Client: The target is an HTH marR-type domain-containing protein from Eubacteriales: MSEIKHIGRKINILSHKIKRRIGKVSLEYGISSMQAKILGYIFHQAPKRDIFQKTIEEEFDIRRSSVTSVLSLMEKNGLIERVSVCEDARLKKIILTDKGIEVHKSVYKEIEIVESIIYDSLSKEELELFSEILERLSKKIAD

The starting minibinder is: QPLSFFAWYELFIRFYRLLRRRDRGGSGPDPAEEAELMALAERLAEESPSEYVREQARALLERFRARRR

A model of the two together, with the target as the first chain:
């Protein structure tokens, strides 16, 4: 064990490999990383709540003008729609189109493939220890 | 466990399309289709090996039932 070093670099390399696999799917659909994150957010929050532009501004802590630009491009590209809520035409919730759902599904499928590779490569004991180690290191480094 | 997530995605897509149709001013959901989707969601909420899938299925049931009222 005398040659265990450069752990931080190894973590960065693994993270880059994971991000590259997932990002390749986003690029194939011609969308940015931010657009992919917004699609996932809308998809996963839909069982819990309606999503408005302000919801996205707050979740991502991004200026209104930047969110407006991103959402307008996503709408133009057919990924999302805005629909009026009840009788208040000024209040519009954001929903996914079939195209938006398919793009997110493709991204999430790649995430699931990566998870499957990890699960198939490690024992249950190794997975549990690895998860604990990652959480511990994350807390220590955040200080 | 990819198949557990994919089964949930299929349920959610069907549910999402119902909500979207309603939001666009379409007719309300077919009672038979709604009952089928709720039954599937109940199964996932109790039987899925994934805690994430169970939580999402429960949230979907709660929201769907609340919209009926």
């Amino acid at each position: 064990m005398s040659e265990i070093k450069h752990i931080g670099r190894k973590i960065n390399i693994l993270s880059h490999k994971i991000k590259r696999r997932i990002g390749k799917v986003s690029l194939e659909y011609g969308i940015s990383s931010m657009q992919a994150k917004i699609l996932g957010y809308i998809f996963h929050q839909a069982p819990k709540r309606d999503i408005f532009q302000k919801t996205i501004e707050e979740e991502f802590d991004i200026r209104r003008s930047s969110v407006t630009s991103v959402l307008s491009l996503m709408e133009k590209n057919g990924l999302i729609e805005r629909v009026s809520v009840c009788e208040d035409a000024r209040l519009k919730k954001i929903i996914l189109t079939d195209k938006g759902i398919e793009v997110h599904k493709s991204v999430y499928k790649e995430i699931e493939i990566v998870e499957s590779i990890i699960y198939d490569s490690l024992s249950k004991e190794e997975l549990e220890l690895f998860s604990e180690i990652l959480e511990r290191l994350s807390k220590k480094i955040a200080d | 466990q990819p198949l557990s997530f994919f089964a949930w995605y299929e349920l959610f897509i069907r549910f999402y399309r119902l909500l979207r149709r309603r939001d666009r001013g379409g007719s309300g959901p077919d009672p038979a289709e709604e009952a089928e989707l709720m039954a599937l969601a109940e199964r996932l909420a109790e039987e899925s090996p994934s805690e994430y899938v169970r939580e999402q299925a429960r949230a979907l049931l709660e929201r769907f039932r609340a919209r009926r009222r």

Consultant: All structures here are computed, so every effect on binding is a prediction rather than a measurement.

Client: Does E10H in the binder tend to improve or spoil binding?

Consultant: It is predicted to spoil it. E10, on the binder's first helix, forms a salt bridge with target K105, which a mostly neutral histidine is unlikely to keep. The variant has no reliable pose, though, so the cause is uncertain. The parent sequence stays.

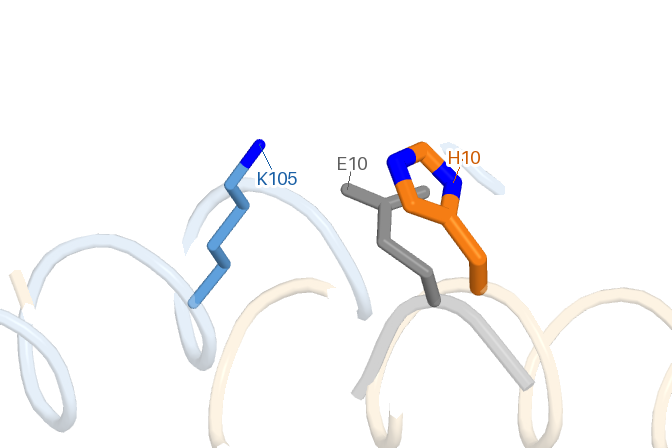
E10H beside target K105, with the old side chain gray, the new one orange and target residues blue. Dashes in these pictures mark polar contacts in a single prediction; the discussion ignores those that don't recur across predictions.

Client: Does W8F+D23Y retain, exceed or fall short of the parent sequence's binding?

Consultant: It is predicted to fall short, so neither swap is kept. On the first helix, W8 only grazes target H44, whereas F8 rests on target F43. Y23 replaces a salt bridge to target K93 with a hydrogen bond and lies against target V83, V85 and K93. The added packing does not explain the decline.

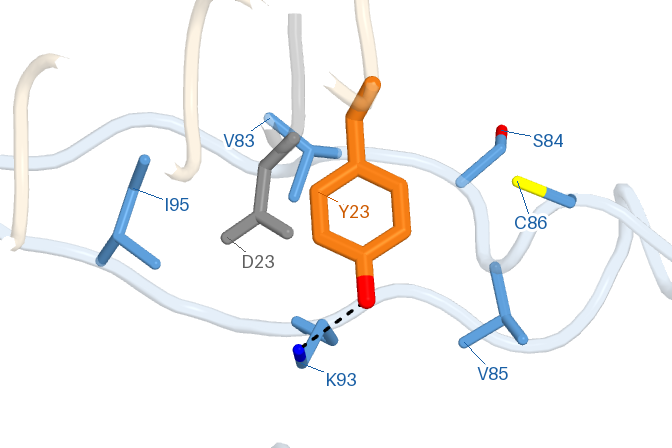
D23Y with target V83, V85, K93 and their neighbors.

Client: Will the target be bound less tightly after F15W?

Consultant: No, far more tightly, by prediction. F15 has no lasting target contact, but tryptophan reaches from the first helix to target A46 and P47. Covering that small nonpolar patch with a larger ring probably outweighs the losses elsewhere, including binder R67's salt bridge to target D50. F15W joins the parent sequence.

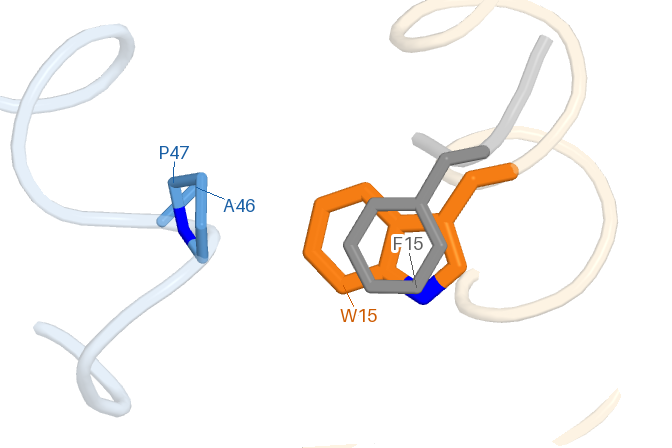
F15W with target A46 and P47.

Client: What is the expected outcome of W8F+Q56N?

Consultant: Binding is likely much impaired, and the parent sequence stands. W8 now sits against target P47, which F8 hardly reaches. Q56, on the binder's third helix, hydrogen-bonds to the backbone of target H44, and the shorter asparagine loses that bond. Binder W15 also leaves P47. Reduced reach may be the problem, but the swaps are not separated here.

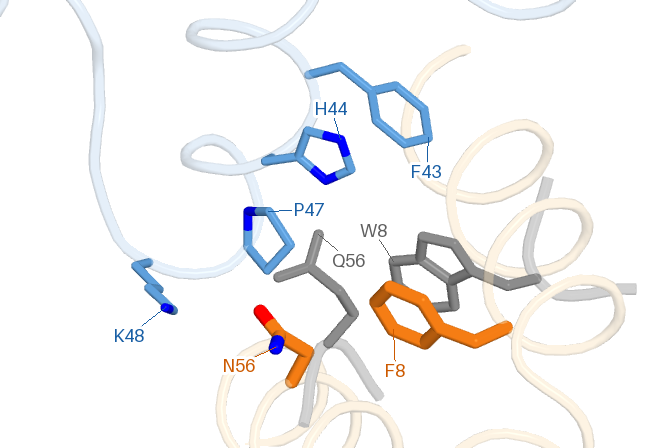
Q56N and W8F with target F43, H44, P47 and K48.

Client: Does Y16E+L19E+L60R help or harm binding?

Consultant: It is predicted to harm it greatly and is dropped. Y16 lies against target A46, I95, L96 and I101 and hydrogen-bonds to the L96 backbone, while L19 and L60 only brush target K93 and P47, respectively. No dependable pose emerges. Placing a charge at position 16, amid nonpolar side chains, is one plausible cause.

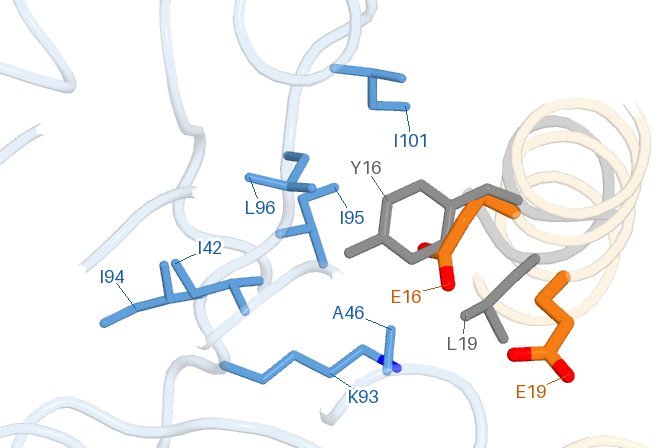
Y16E and L19E laid onto the earlier design's pose, near target A46, K93, I95, L96 and I101.

Client: How does Y9F+Y16N+D23Y compare with the parent sequence?

Consultant: It exceeds it in predicted binding, and all three swaps enter the parent sequence. F9 keeps tyrosine's contacts with target F43, I101 and K105 and adds H104 and Y108. N16, though smaller, preserves the hydrogen bond to target L96's backbone and still meets I101, while binder F12 gains contact with L96. Y23 gives up the salt bridge to target K93 but lies against it and V83. Snugger packing may explain the gain, but no single swap can claim it, and D23Y also appears in the earlier, poorer pair.

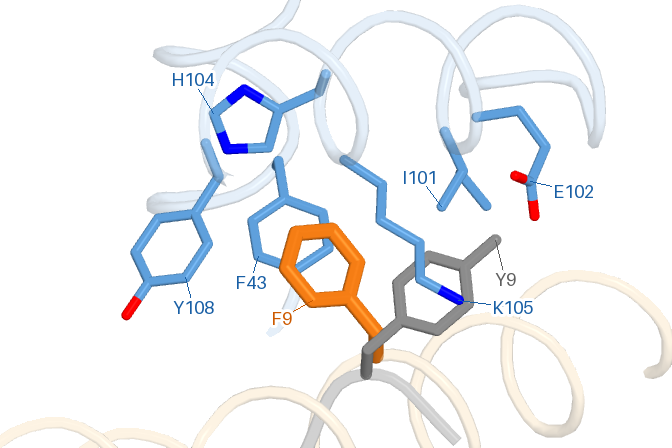
Y9F with target F43, I101, H104, K105 and Y108.

Client: Does W8F alone loosen binding?

Consultant: No, the modeled binding is about equally tight. F8 keeps target F43 and lets go of P47, which binder L60 picks up. Either ring seems adequate, which casts suspicion on Q56N in the earlier pair, although the parent sequence has changed since. W8 stays.

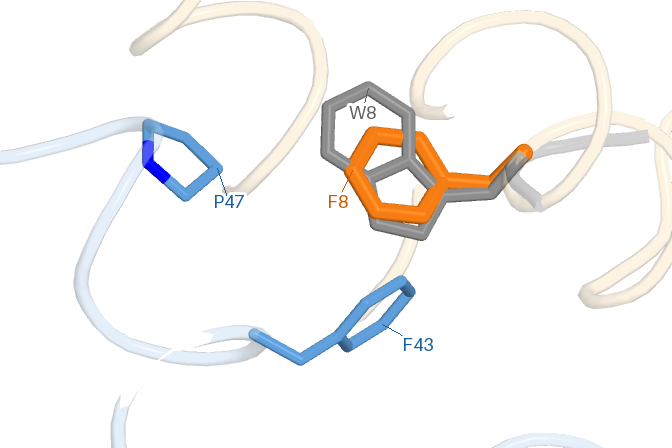
W8F with target F43 and P47.

Client: What should I expect from F12W+R63I?

Consultant: Likely much weaker binding, so both are set aside. F12, on the first helix, nestles among target F43, A46, P47, L96 and I101. Tryptophan gains a hydrogen bond to the F43 backbone but loses A46 and P47. On the third helix, R63 hydrogen-bonds to the backbones of target A46 and R49 and pairs with D50, whereas I63 keeps only a contact with P47.

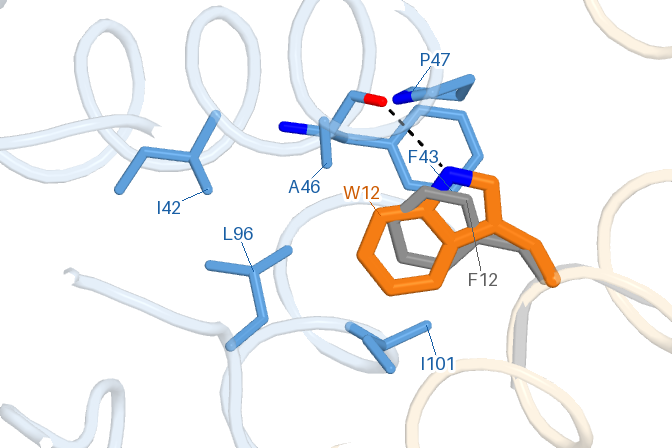
F12W with target F43, A46, P47, L96 and I101.

Client: Does R63I by itself improve or spoil binding?

Consultant: It seems to do neither in the predictions, and R63 stays. The same polar contacts vanish, perhaps offset by removing a positive charge near target K93. This points to F12W as the main trouble in the preceding variant, probably because tryptophan is too bulky for that hollow.

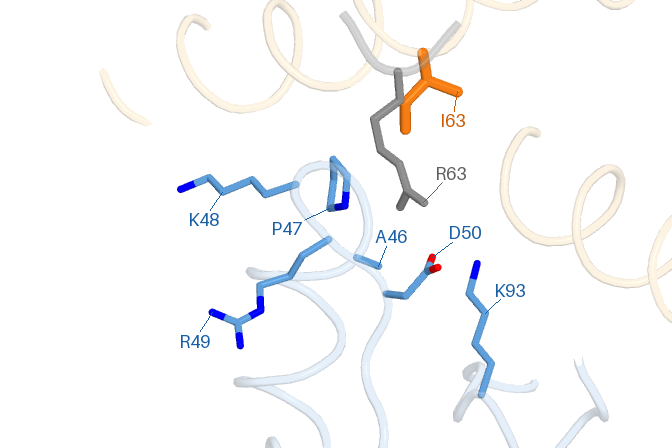
R63I with target A46, P47, R49, D50 and K93.

Client: Does R24K retain the parent sequence's binding?

Consultant: It is predicted to retain it. Either side chain forms a salt bridge from the first helix to target E81, so a long, positive residue appears sufficient. With no gain, R24 remains.

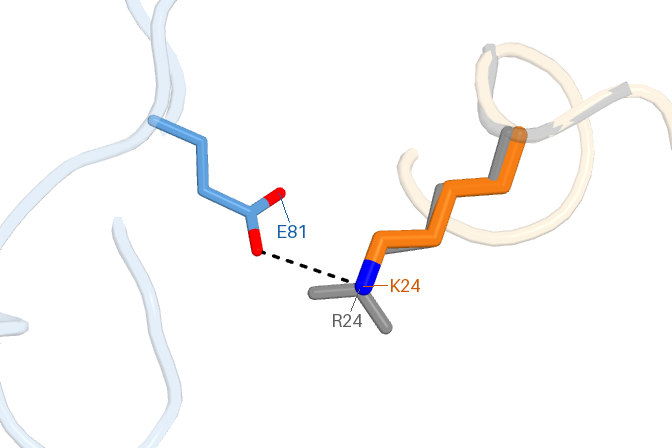
R24K with target E81.

Client: Is the target held less tightly after F9Y+R17S+E55L?

Consultant: Yes, less tightly in the prediction, so none is adopted. Y9 gains a hydrogen bond to target H104 but loses Y108. S17 gives up the salt bridge to target D98, and L55, on the third helix, gives up the one to target K48. Losing both charge pairs could be costly, though the ring change may contribute.

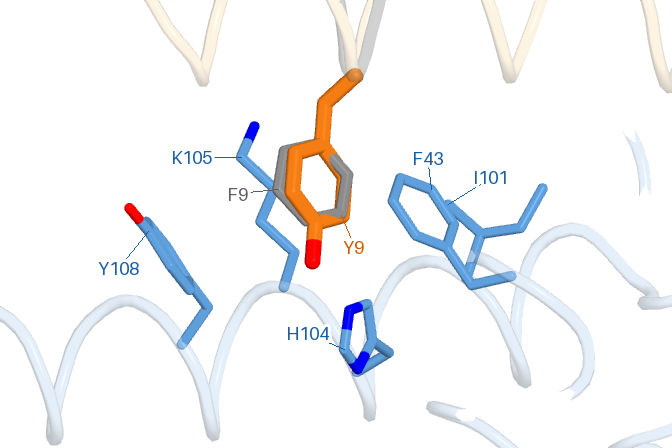
F9Y with target F43, I101, H104, K105 and Y108.

Client: What is the outlook for E10S+Y52R?

Consultant: Binding is likely comparable, and the parent sequence is unchanged. E10 by now only skims target K105, so serine has little to lose. Evidently glutamate is not essential here, despite the histidine result. Y52, on the third helix, rests on and hydrogen-bonds to target H44, which arginine scarcely meets, so those contacts also look dispensable.

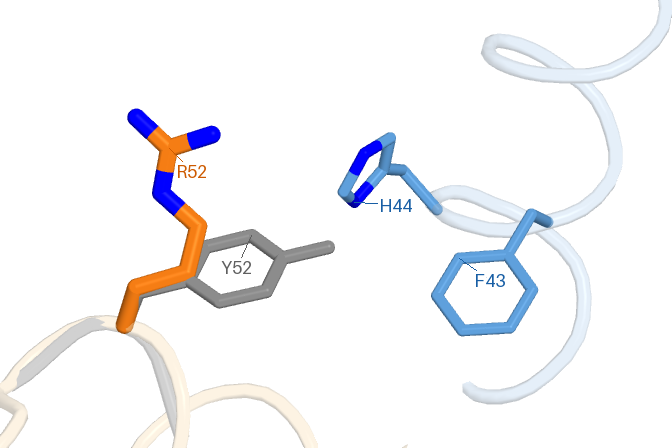
Y52R with target F43 and H44.

Client: Does N16A+L60I tend to strengthen or weaken binding?

Consultant: It is predicted to weaken it, and neither is kept. Alanine cannot make N16's hydrogen bond to target L96's backbone and has little contact with I101. I60 sits closer against target P47, and binder R20 takes up a bond to the L96 backbone, without rescuing the variant. Position 16 probably benefits from a hydrogen-bond donor, as both tyrosine and asparagine are, though this pair does not isolate it.

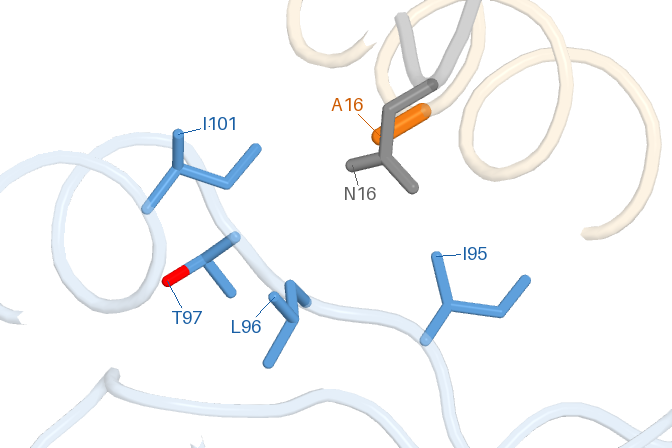
N16A with target I95, L96, T97 and I101.

Client: Does F5M+F6D match, surpass or trail the parent sequence?

Consultant: It surpasses it in predicted binding, and both swaps are carried forward. At the start of the first helix, flexible M5 keeps target Y108 and also reaches F43. F6 lies against target K105, Y108 and K109, and aspartate trades that packing for a salt bridge with K109. An acid plausibly suits this lysine-rich edge, but either swap could supply the gain.

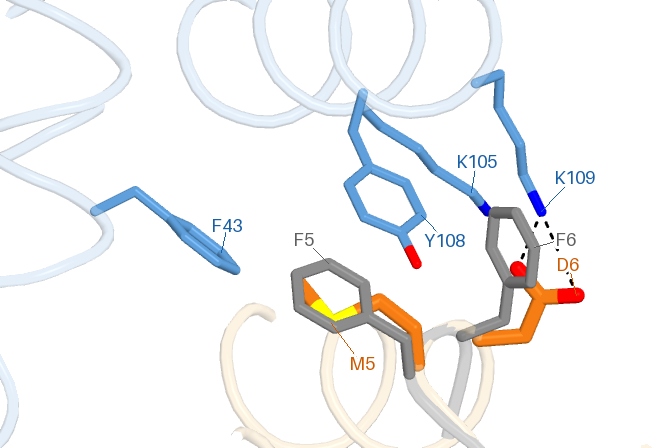
F6D and F5M with target F43, K105, Y108 and K109.

Client: Will F9V+W15L+L19R reduce the hold on the target?

Consultant: Yes, it is expected to be far looser, and the parent sequence stands. Valine abandons most of F9's packing, merely grazing target F43 and K105. L15 loses target A46, and R19 finds no stable partner where leucine brushes target K93 and I95. Removing two large rings probably leaves much of the nonpolar surface uncovered.

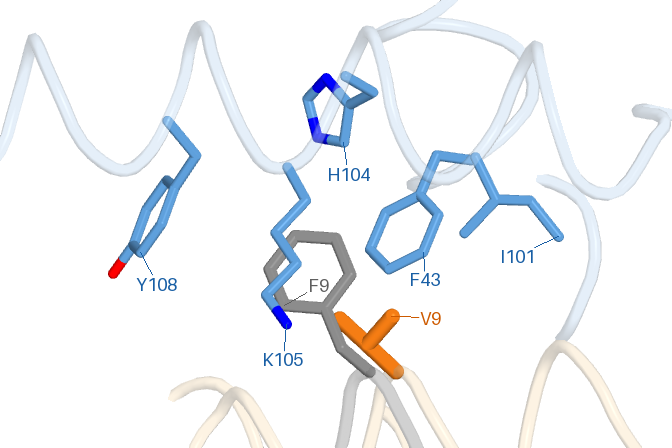
F9V with target F43, I101, H104, K105 and Y108.

Client: What outcome is expected for F9W?

Consultant: Likely comparable binding, so F9 stays. Tryptophan meets the same target residues, F43, I101, H104, K105 and Y108, although binder D6 loses its salt bridge to target K109. Position 9 seems to have room for a bigger ring, unlike position 12, but shows no benefit from it.

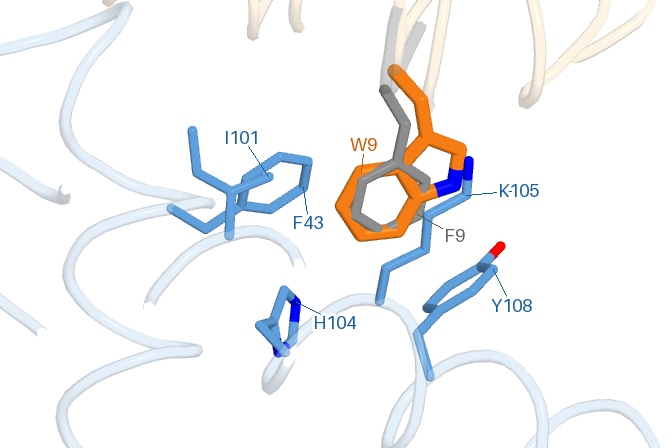
F9W with target F43, I101, H104, K105 and Y108.

Client: Does M5Y+W15F+L19E improve or spoil binding?

Consultant: It is predicted to spoil it, and none is kept. Y5 holds target Y108 but loses F43, and F15 no longer reaches target A46. E19 gains a salt bridge with target K93, apparently too little to compensate. Undoing the favorable F15W swap is a likely contributor.

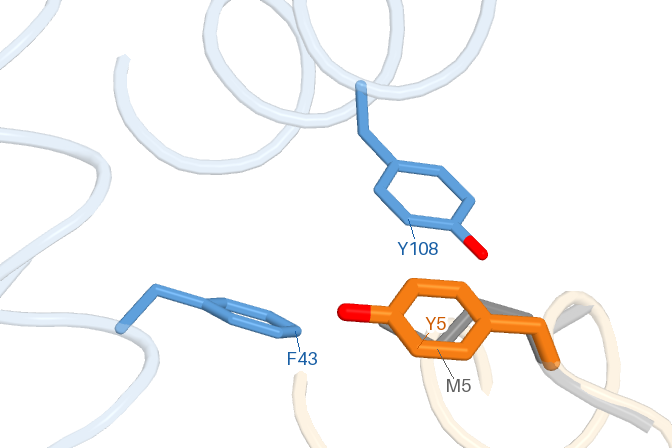
M5Y with target F43 and Y108.

Client: Which design is best overall?

Consultant: The one carrying F5M+F6D+Y9F+F15W+Y16N+D23Y, predicted to bind far better than the start, with a confidently modeled interface: QPLSMDAWFELFIRWNRLLRRRYRGGSGPDPAEEAELMALAERLAEESPSEYVREQARALLERFRARRR

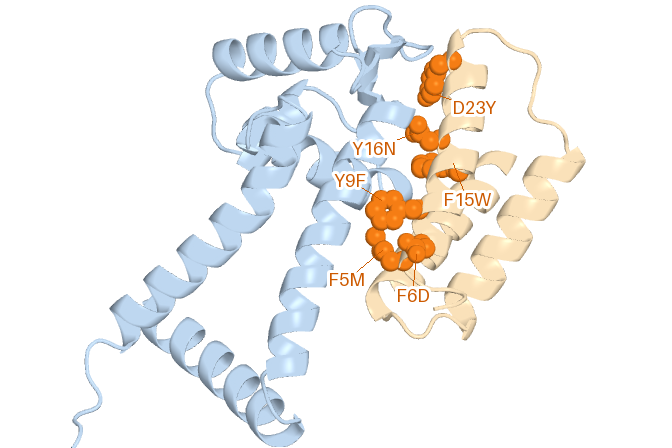
The final complex, with the target pale blue, the binder pale orange and side chains that differ from the start as orange spheres.

Client: What does this target want from a binder?

Consultant: The predictions favor a first helix that covers the target's nonpolar surface with well-sized rings. That means phenylalanine or tryptophan at binder position 9, between target F43, I101 and Y108; phenylalanine at 12, among target F43, P47 and L96; and tryptophan at 15, over target A46. The last has the clearest support, since it brings a large predicted gain alone.

Around that core, with less certainty because the swaps come in groups, they favor methionine at 5, aspartate at 6 near target K109, and tyrosine at 23 over target V83. Hydrogen-bond donors at 16 and 56 can reach the backbones of target L96 and H44. Positive side chains at 17, 20 and 24 complement target D98 and E81, and glutamate at 55 pairs with target K48. Binder positions 8, 10, 24, 52 and 63 tolerate at least some change.

The predictions argue against tryptophan at 12, histidine at 10 and smaller side chains at 15. More tentatively, they disfavor valine at 9, alanine or glutamate at 16, asparagine at 56, and removing the salt bridges at 17 and 55 together. In these models, an extra polar contact does not appear to make up for poorer packing in the core.